Interviewer: The target is the bacterial dihydrolipoyllysine-residue succinyltransferase component of the 2-oxoglutarate dehydrogenase complex.

Target sequence: MKVVMPQLGMTMQEGTLEKWLVKDGDTVEKGQPMMEITTEKLTNEIECPESGVIKLLAAEGDIIPCGGDVAEIG

Starting nanobody, numbered sequentially along the chain: QWQLVESGGGLVQAGGSLRLSCTASGRPDKYSADGWYRQTAGNEREWVAFILASGRIYYADSVKGRFTISRDNAKNTVYLQMNSLKPEDTAVYYCARRVYNRRERRLESYWGQGTPVTVSS

In silico complex, binder last:
Amino acid sequence: MKVVMPQLGMTMQEGTLEKWLVKDGDTVEKGQPMMEITTEKLTNEIECPESGVIKLLAAEGDIIPCGGDVAEIG
Amino acid sequence: QWQLVESGGGLVQAGGSLRLSCTASGRPDKYSADGWYRQTAGNEREWVAFILASGRIYYADSVKGRFTISRDNAKNTVYLQMNSLKPEDTAVYYCARRVYNRRERRLESYWGQGTPVTVSS
């Protein structure tokens, strides 16, 4: 399953991946915090949408468009 | 004075191709992403393609398989190869360089003046 940069507001086109809260290859649970993103100087904590083994595709400090892949859980 | 200069727009028939270029004049110290956006009359700018400093690339769903973004760091230039153009691709295309300042948590954006693309049926 692809995990994407979420659109948290109607005018948001991208967000910055501020911090990973999990490590590449971790087994994660649905609802577990996975990353912090920054939008317009606000930091938001994003939860895993599914359980499984996570593979990280983006790095801290990357600017990711809404809908852009940041991780895979499978 | 630091500028982004777009070129390559114009009028093209549906099914045709165009290659847009965006050259940064001046010295960029540091950046997070380069990208292309487009805007139609009465609408907000929408992202089209990003290329991160790392080389990772993202495309909007509406252009996947038809557009290709690339970067030549030696020329400080970003390209957008647009193939299989459709009338709905008609827009003013803007390049942008995005710089995320992690210390200040501030996204700085530098925009070109835009290059019009018209795709006729």

Designer: Every structure and outcome here is a computed prediction, not a measurement.

Interviewer: I need a binder at least as good as the starting parent. Does Y58L clear that bar?

Designer: No, it is predicted to fall short. In the binder's CDR2, Y58 rests against target I64, P65, G68 and D69 and hydrogen-bonds to the D69 backbone. Leucine gives no reliable pose, perhaps because this patch needs a flat ring.

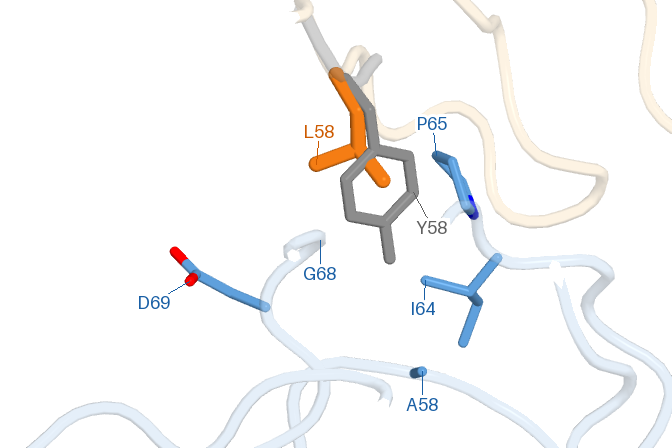
Y58L near target I64, P65 and D69, with the old side chain gray, the new one orange and target residues blue. In every panel, a dashed line is a polar contact in that particular model; the description keeps to bonds found in a majority of the models.

Interviewer: Does binding go down with Y58M instead?

Designer: Yes, predicted binding drops, so the parent stays. Methionine is hydrophobic and flexible, but probably cannot replace the ring's broad face. Its placement is uncertain too.

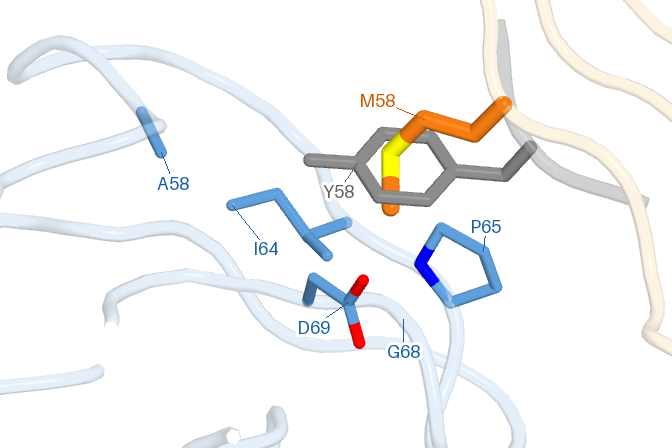
Y58M beside target I64, P65, G68 and D69.

Interviewer: Gain, loss or no change from R98H?

Designer: A large predicted gain, and this design becomes the parent. In CDR3, histidine keeps arginine's contact with target I63 but gives up its salt bridge to target E14. In the binder's framework, Y37 now hydrogen-bonds to that glutamate, W47 bonds to the target's C66 backbone and E44 meets target T11, while R45 loses its bond to target Q13. The shorter side chain may let the framework settle better.

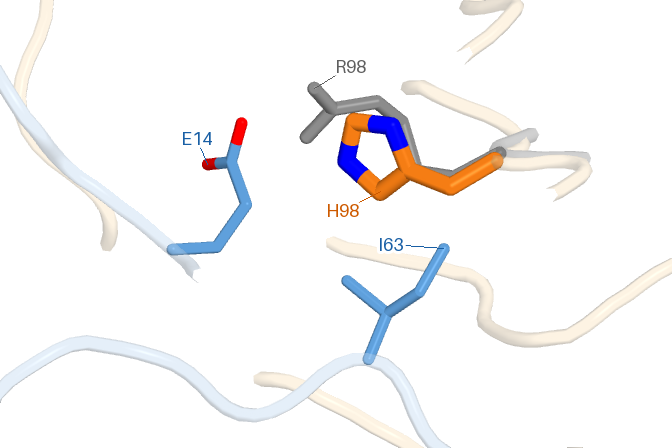
R98H beside target E14 and I63.

Interviewer: Is L52Y with R105N at least as good as that parent?

Designer: No, it is predicted to fall far short. Binder L52, in CDR2, lies against target D62, and R105, in CDR3, hydrogen-bonds to target T43. With both swapped and no dependable pose, I cannot say which is responsible.

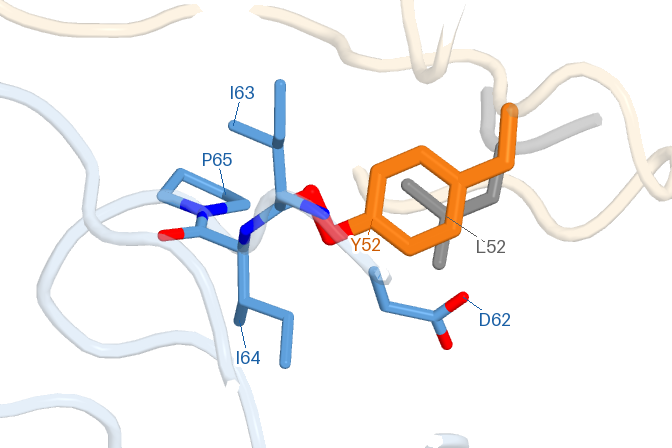
L52Y beside target D62, I63, I64 and P65.

Interviewer: Does binding drop after Y58F?

Designer: No, it is predicted to rise, and the swap is kept. Phenylalanine still covers target I64, P65 and G68. Losing the hydroxyl removes the bond to the target's D69 backbone, but binder R56 now bonds to that backbone. The ring seems to be the part that matters.

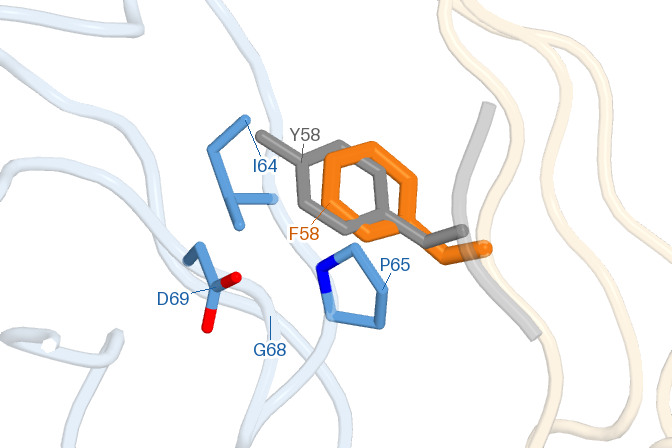
Y58F beside target I64, P65, G68 and D69.

Interviewer: Gain, loss or no change from F50N?

Designer: A large predicted loss. Binder F50, in CDR2, sits against target E14 and P65. Small, polar asparagine probably cannot fill that space, and the design finds no convincing pose.

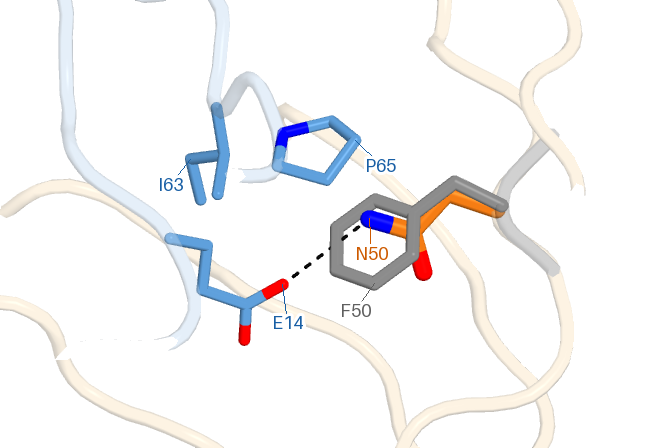
F50N beside target E14, I63 and P65.

Interviewer: Does L52F with R105G measure up to the parent?

Designer: No, it ranks far lower in the predictions. In this parent, L52 contacts target D62 and R105 forms a salt bridge with target E18. Phenylalanine adds bulk and glycine removes the charge. Either could hurt, and the pose is too uncertain to interpret.

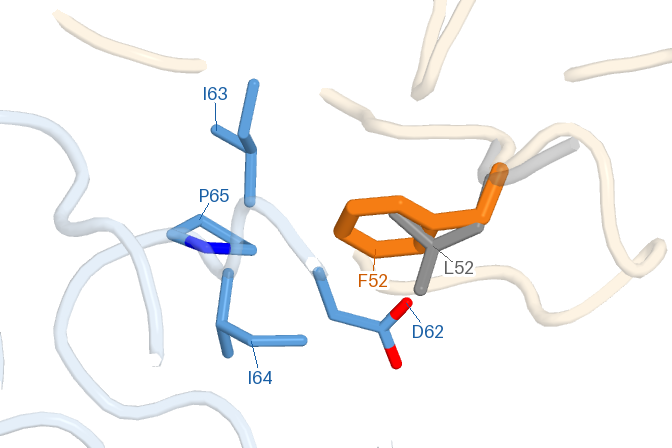
L52F laid onto the parent's pose, beside target D62, I63, I64 and P65.

Interviewer: Does F58K weaken binding?

Designer: Yes, predicted binding falls sharply. The ring over target I64, P65 and G68 becomes a flexible, charged chain, and no trustworthy pose emerges. Lysine presumably suits this largely nonpolar patch poorly.

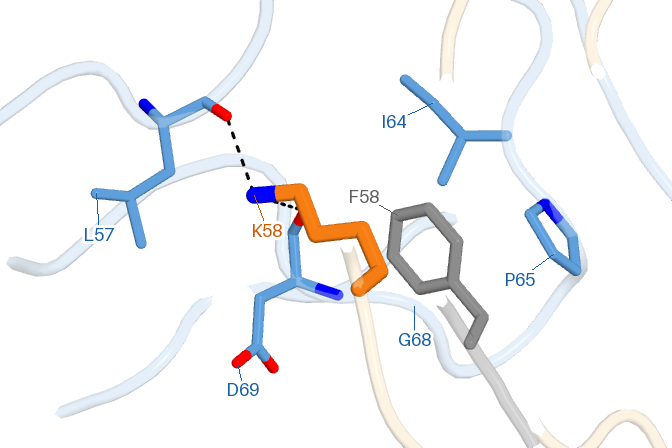
F58K beside target I64, P65, G68 and D69.

Interviewer: Gain, loss or no change from F58H with Y100F?

Designer: A large computed loss. H58 still meets target P65 and G68 but no longer I64. In CDR3, F100 touches target T16, E18 and T38 but lacks tyrosine's hydrogen bond to E18. Each swap gives something up, and their effects cannot be separated.

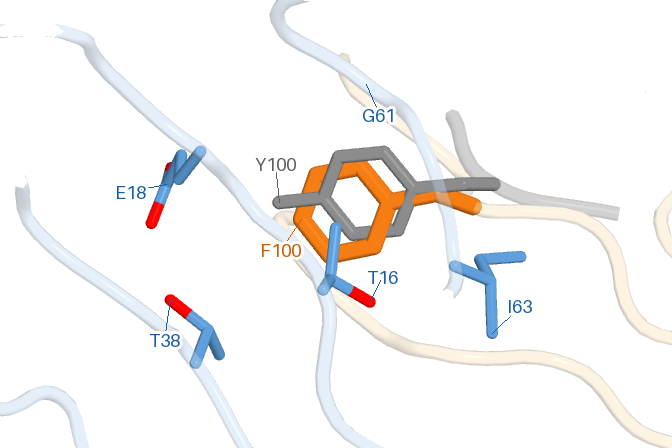
Y100F beside target T16, E18 and T38.

Interviewer: Does L107Y clear the parent's bar?

Designer: No, it is predicted to miss by a long way. In CDR3, tyrosine keeps leucine's contact with target I63, adds target T16 and bonds to the target's G61 backbone. But binder Y100 loses its hold on target T16 and E18, and binder R105 loses its salt bridge to E18. The larger ring appears to displace useful neighbours.

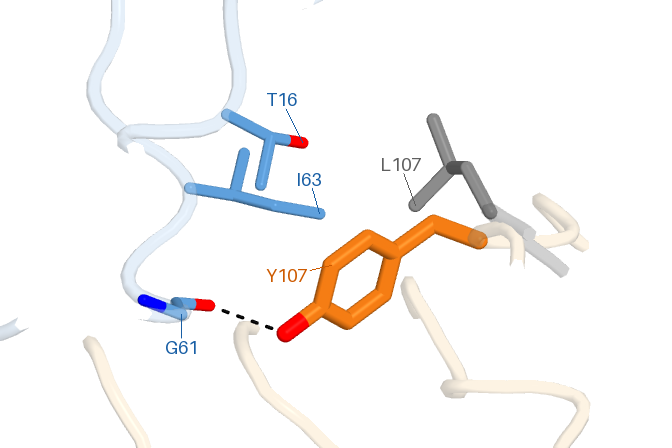
L107Y beside target T16, G61 and I63.

Interviewer: Does binding go down with L107K?

Designer: No, predicted binding goes up, making this the parent. Lysine's carbon chain preserves the contact with target I63, while its charged tip pairs with target E14, which plausibly explains the gain. Binder S32 also bonds to the target's G61 backbone, and Y100 settles against target E18 and G61, although L52 leaves target D62.

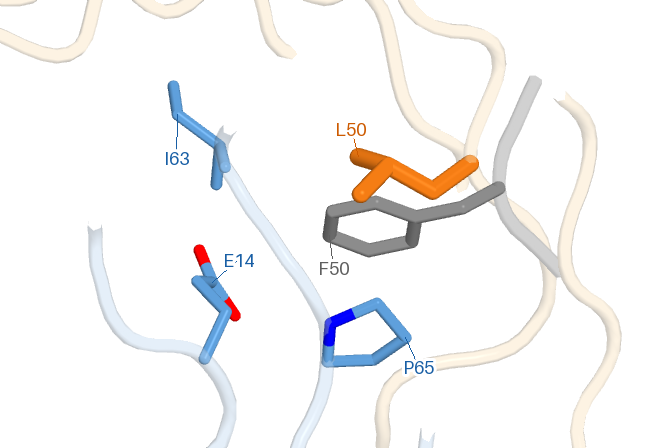
F50L beside target E14, I63 and P65.

Interviewer: Gain, loss or no change from F50L, which comes just before L107K in the series, on the parent that still has L107?

Designer: A large predicted loss, so F50 is retained in the L107K design. Leucine replaces the ring against target E14 and P65, and the complex has no reliable pose. Since asparagine also fares badly, the position seems to need aromatic size and shape as well as hydrophobicity.

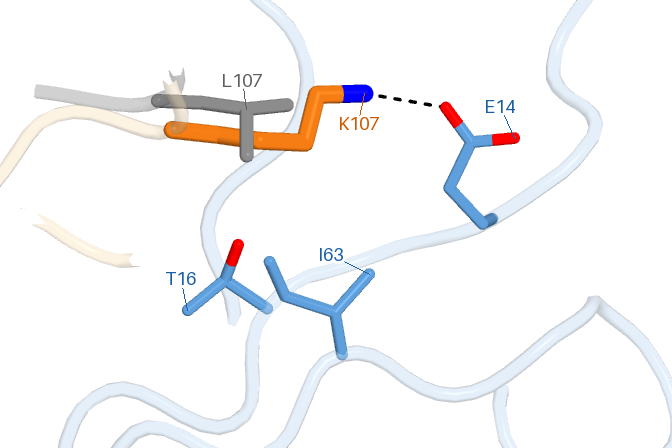
L107K beside target E14, T16 and I63.

Interviewer: Is R102L with K107L at least as good as the K107 parent?

Designer: No, it is predicted to fall short. In CDR3, position 102 trades a hydrogen bond to the target's E60 backbone for contact with target G61. L107 keeps target I63 but loses the salt bridge to target E14, and binder S32 lets go of target G61 and I63. Undoing the helpful lysine probably contributes, though R102L is not tested alone.

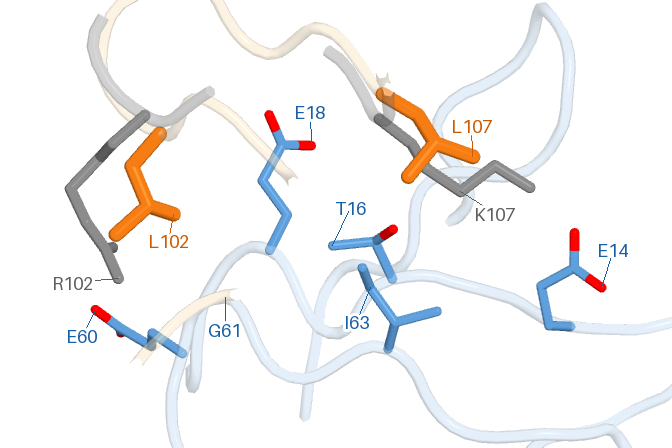
K107L and R102L beside target E14, E60, G61 and I63.

Interviewer: Does binding fall after R102H?

Designer: No, it is predicted to stay about level, and the parent keeps arginine. The bond to the target's E60 backbone goes, and histidine only grazes target E60 and G61. That bond apparently contributes little.

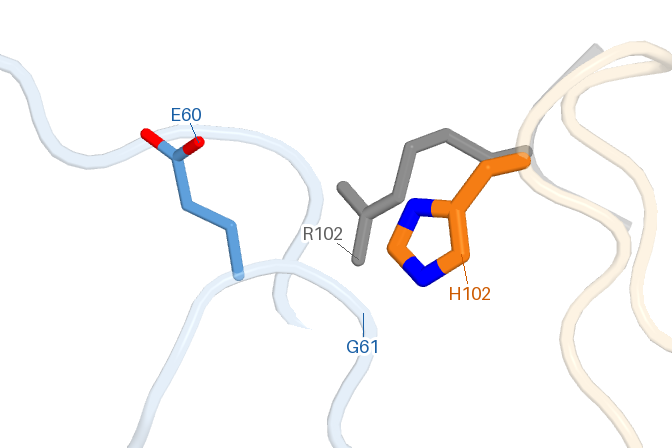
R102H beside target E60 and G61.

Interviewer: Gain, loss or no change from D29G with Y100H?

Designer: A predicted gain, and both swaps carry forward. Like tyrosine, histidine lies against target T16, E18 and G61 and hydrogen-bonds to E18. Binder L52 regains target D62, and R105 now rests on target E18. Position 29, in CDR1, has no lasting target contact before or after, so the contacts do not reveal which swap helps.

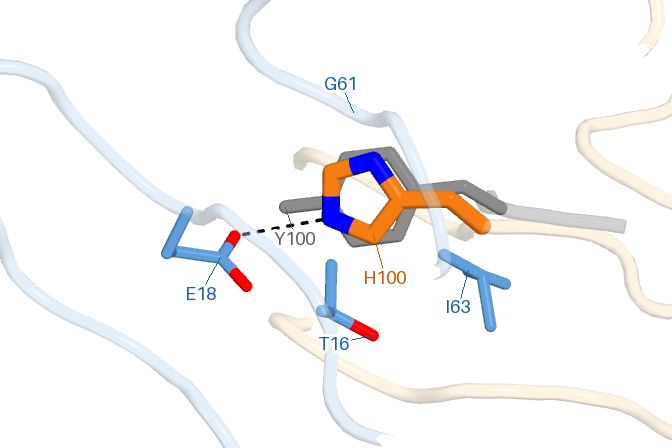
Y100H beside target T16, E18 and G61.

Interviewer: Does L52K match or beat that parent?

Designer: No, it is predicted to be far worse. Lysine keeps leucine's contacts with target D62 and I64 and adds a salt bridge to D62. However, binder R56 loses its packing against target L57, as does H100 against target E18. The new bridge may not repay those losses and the cost of partly burying a charge.

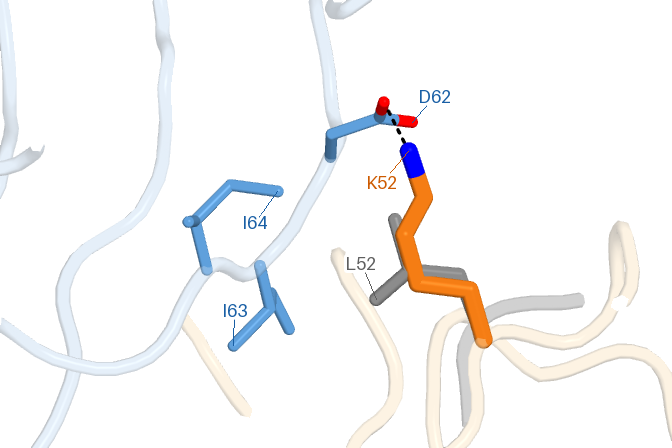
L52K beside target D62, I63 and I64.

Interviewer: Does binding decline with F58M and H100L together?

Designer: Yes, steeply, in the predictions. M58 retains target I64 and P65 but loses G68. L100 retains target T16 and G61 but cannot hydrogen-bond to E18. Binder L52, R56 and R105 also shed contacts. Both rings may matter, though this design isolates neither.

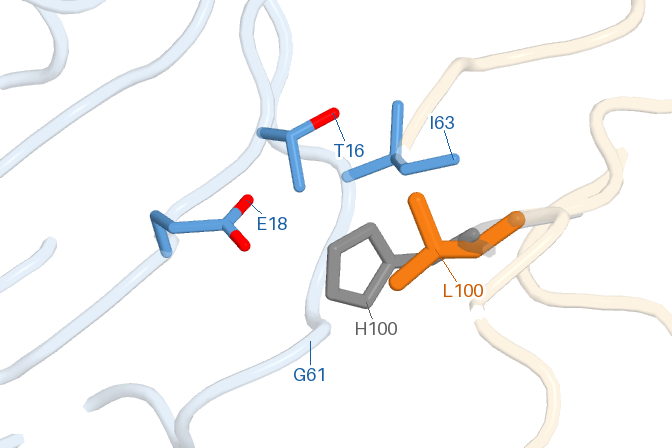
H100L beside target T16, E18 and G61.

Interviewer: Gain, loss or no change from A33W?

Designer: A large predicted loss. In CDR1, alanine only brushes target I63, whereas tryptophan spreads across target G61, D62 and I63. Binder S32 and L52 lose their contacts with those same residues, suggesting that it crowds a surface already in use.

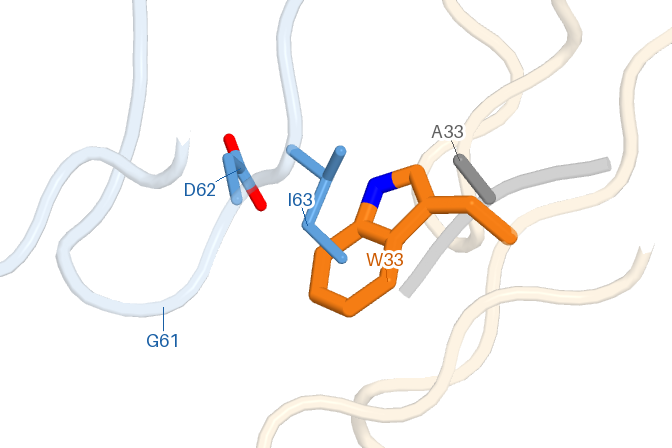
A33W beside target G61, D62 and I63.

Interviewer: Does L52I with H98Y reach the parent's level?

Designer: No, it is predicted to fall short. Isoleucine keeps target D62 but loses I64, while tyrosine keeps target I63 and adds E14. Binder R102 gains contacts, but S32, R56 and H100 lose some. Altered branching at 52 or added bulk at 98 could be disturbing the fit.

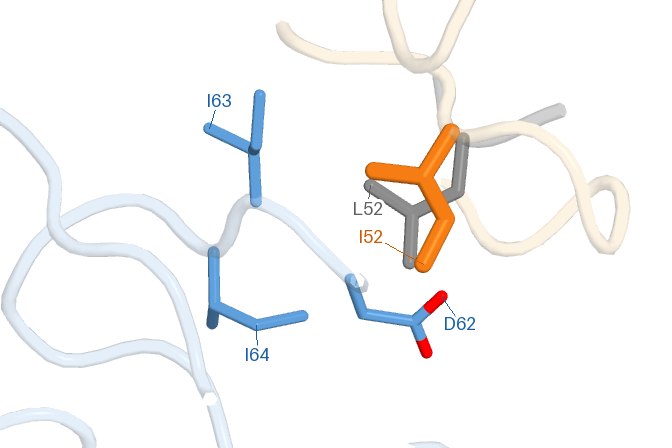
L52I beside target D62, I63 and I64.

Interviewer: Which design is best overall?

Designer: The one carrying D29G, Y58F, R98H, Y100H and L107K. It is predicted to be far better than the start, with a confidently modelled interface.

Its sequence: QWQLVESGGGLVQAGGSLRLSCTASGRPGKYSADGWYRQTAGNEREWVAFILASGRIFYADSVKGRFTISRDNAKNTVYLQMNSLKPEDTAVYYCARHVHNRRERRKESYWGQGTPVTVSS

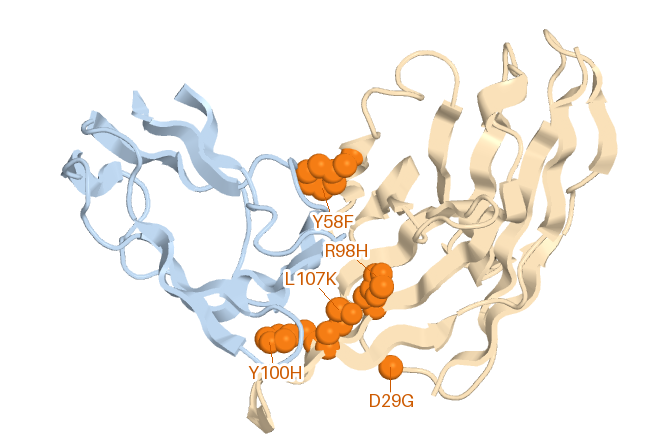
The final complex, with the target pale blue, the binder pale orange and side chains that differ from the start as orange spheres.

Interviewer: What does this target want from a binder?

Designer: The predictions favor close packing along target I63, I64 and P65. That means phenylalanine at binder positions 50 and 58, leucine at 52 and compact histidine at 98, with framework Y37 and W47 hydrogen-bonding nearby.

Around that core, they favor partners for the target's glutamates: binder K107 for E14, a hydrogen-bonding ring such as H100 for E18, and R105 for E18 and E36. Binder position 102 accepts either arginine or histidine.

They disfavor removing the rings at 50 or 58, putting lysine at 52 or 58, and adding bulky rings at 33 or 107. An extra contact or salt bridge can leave a design worse off when neighbouring residues lose theirs.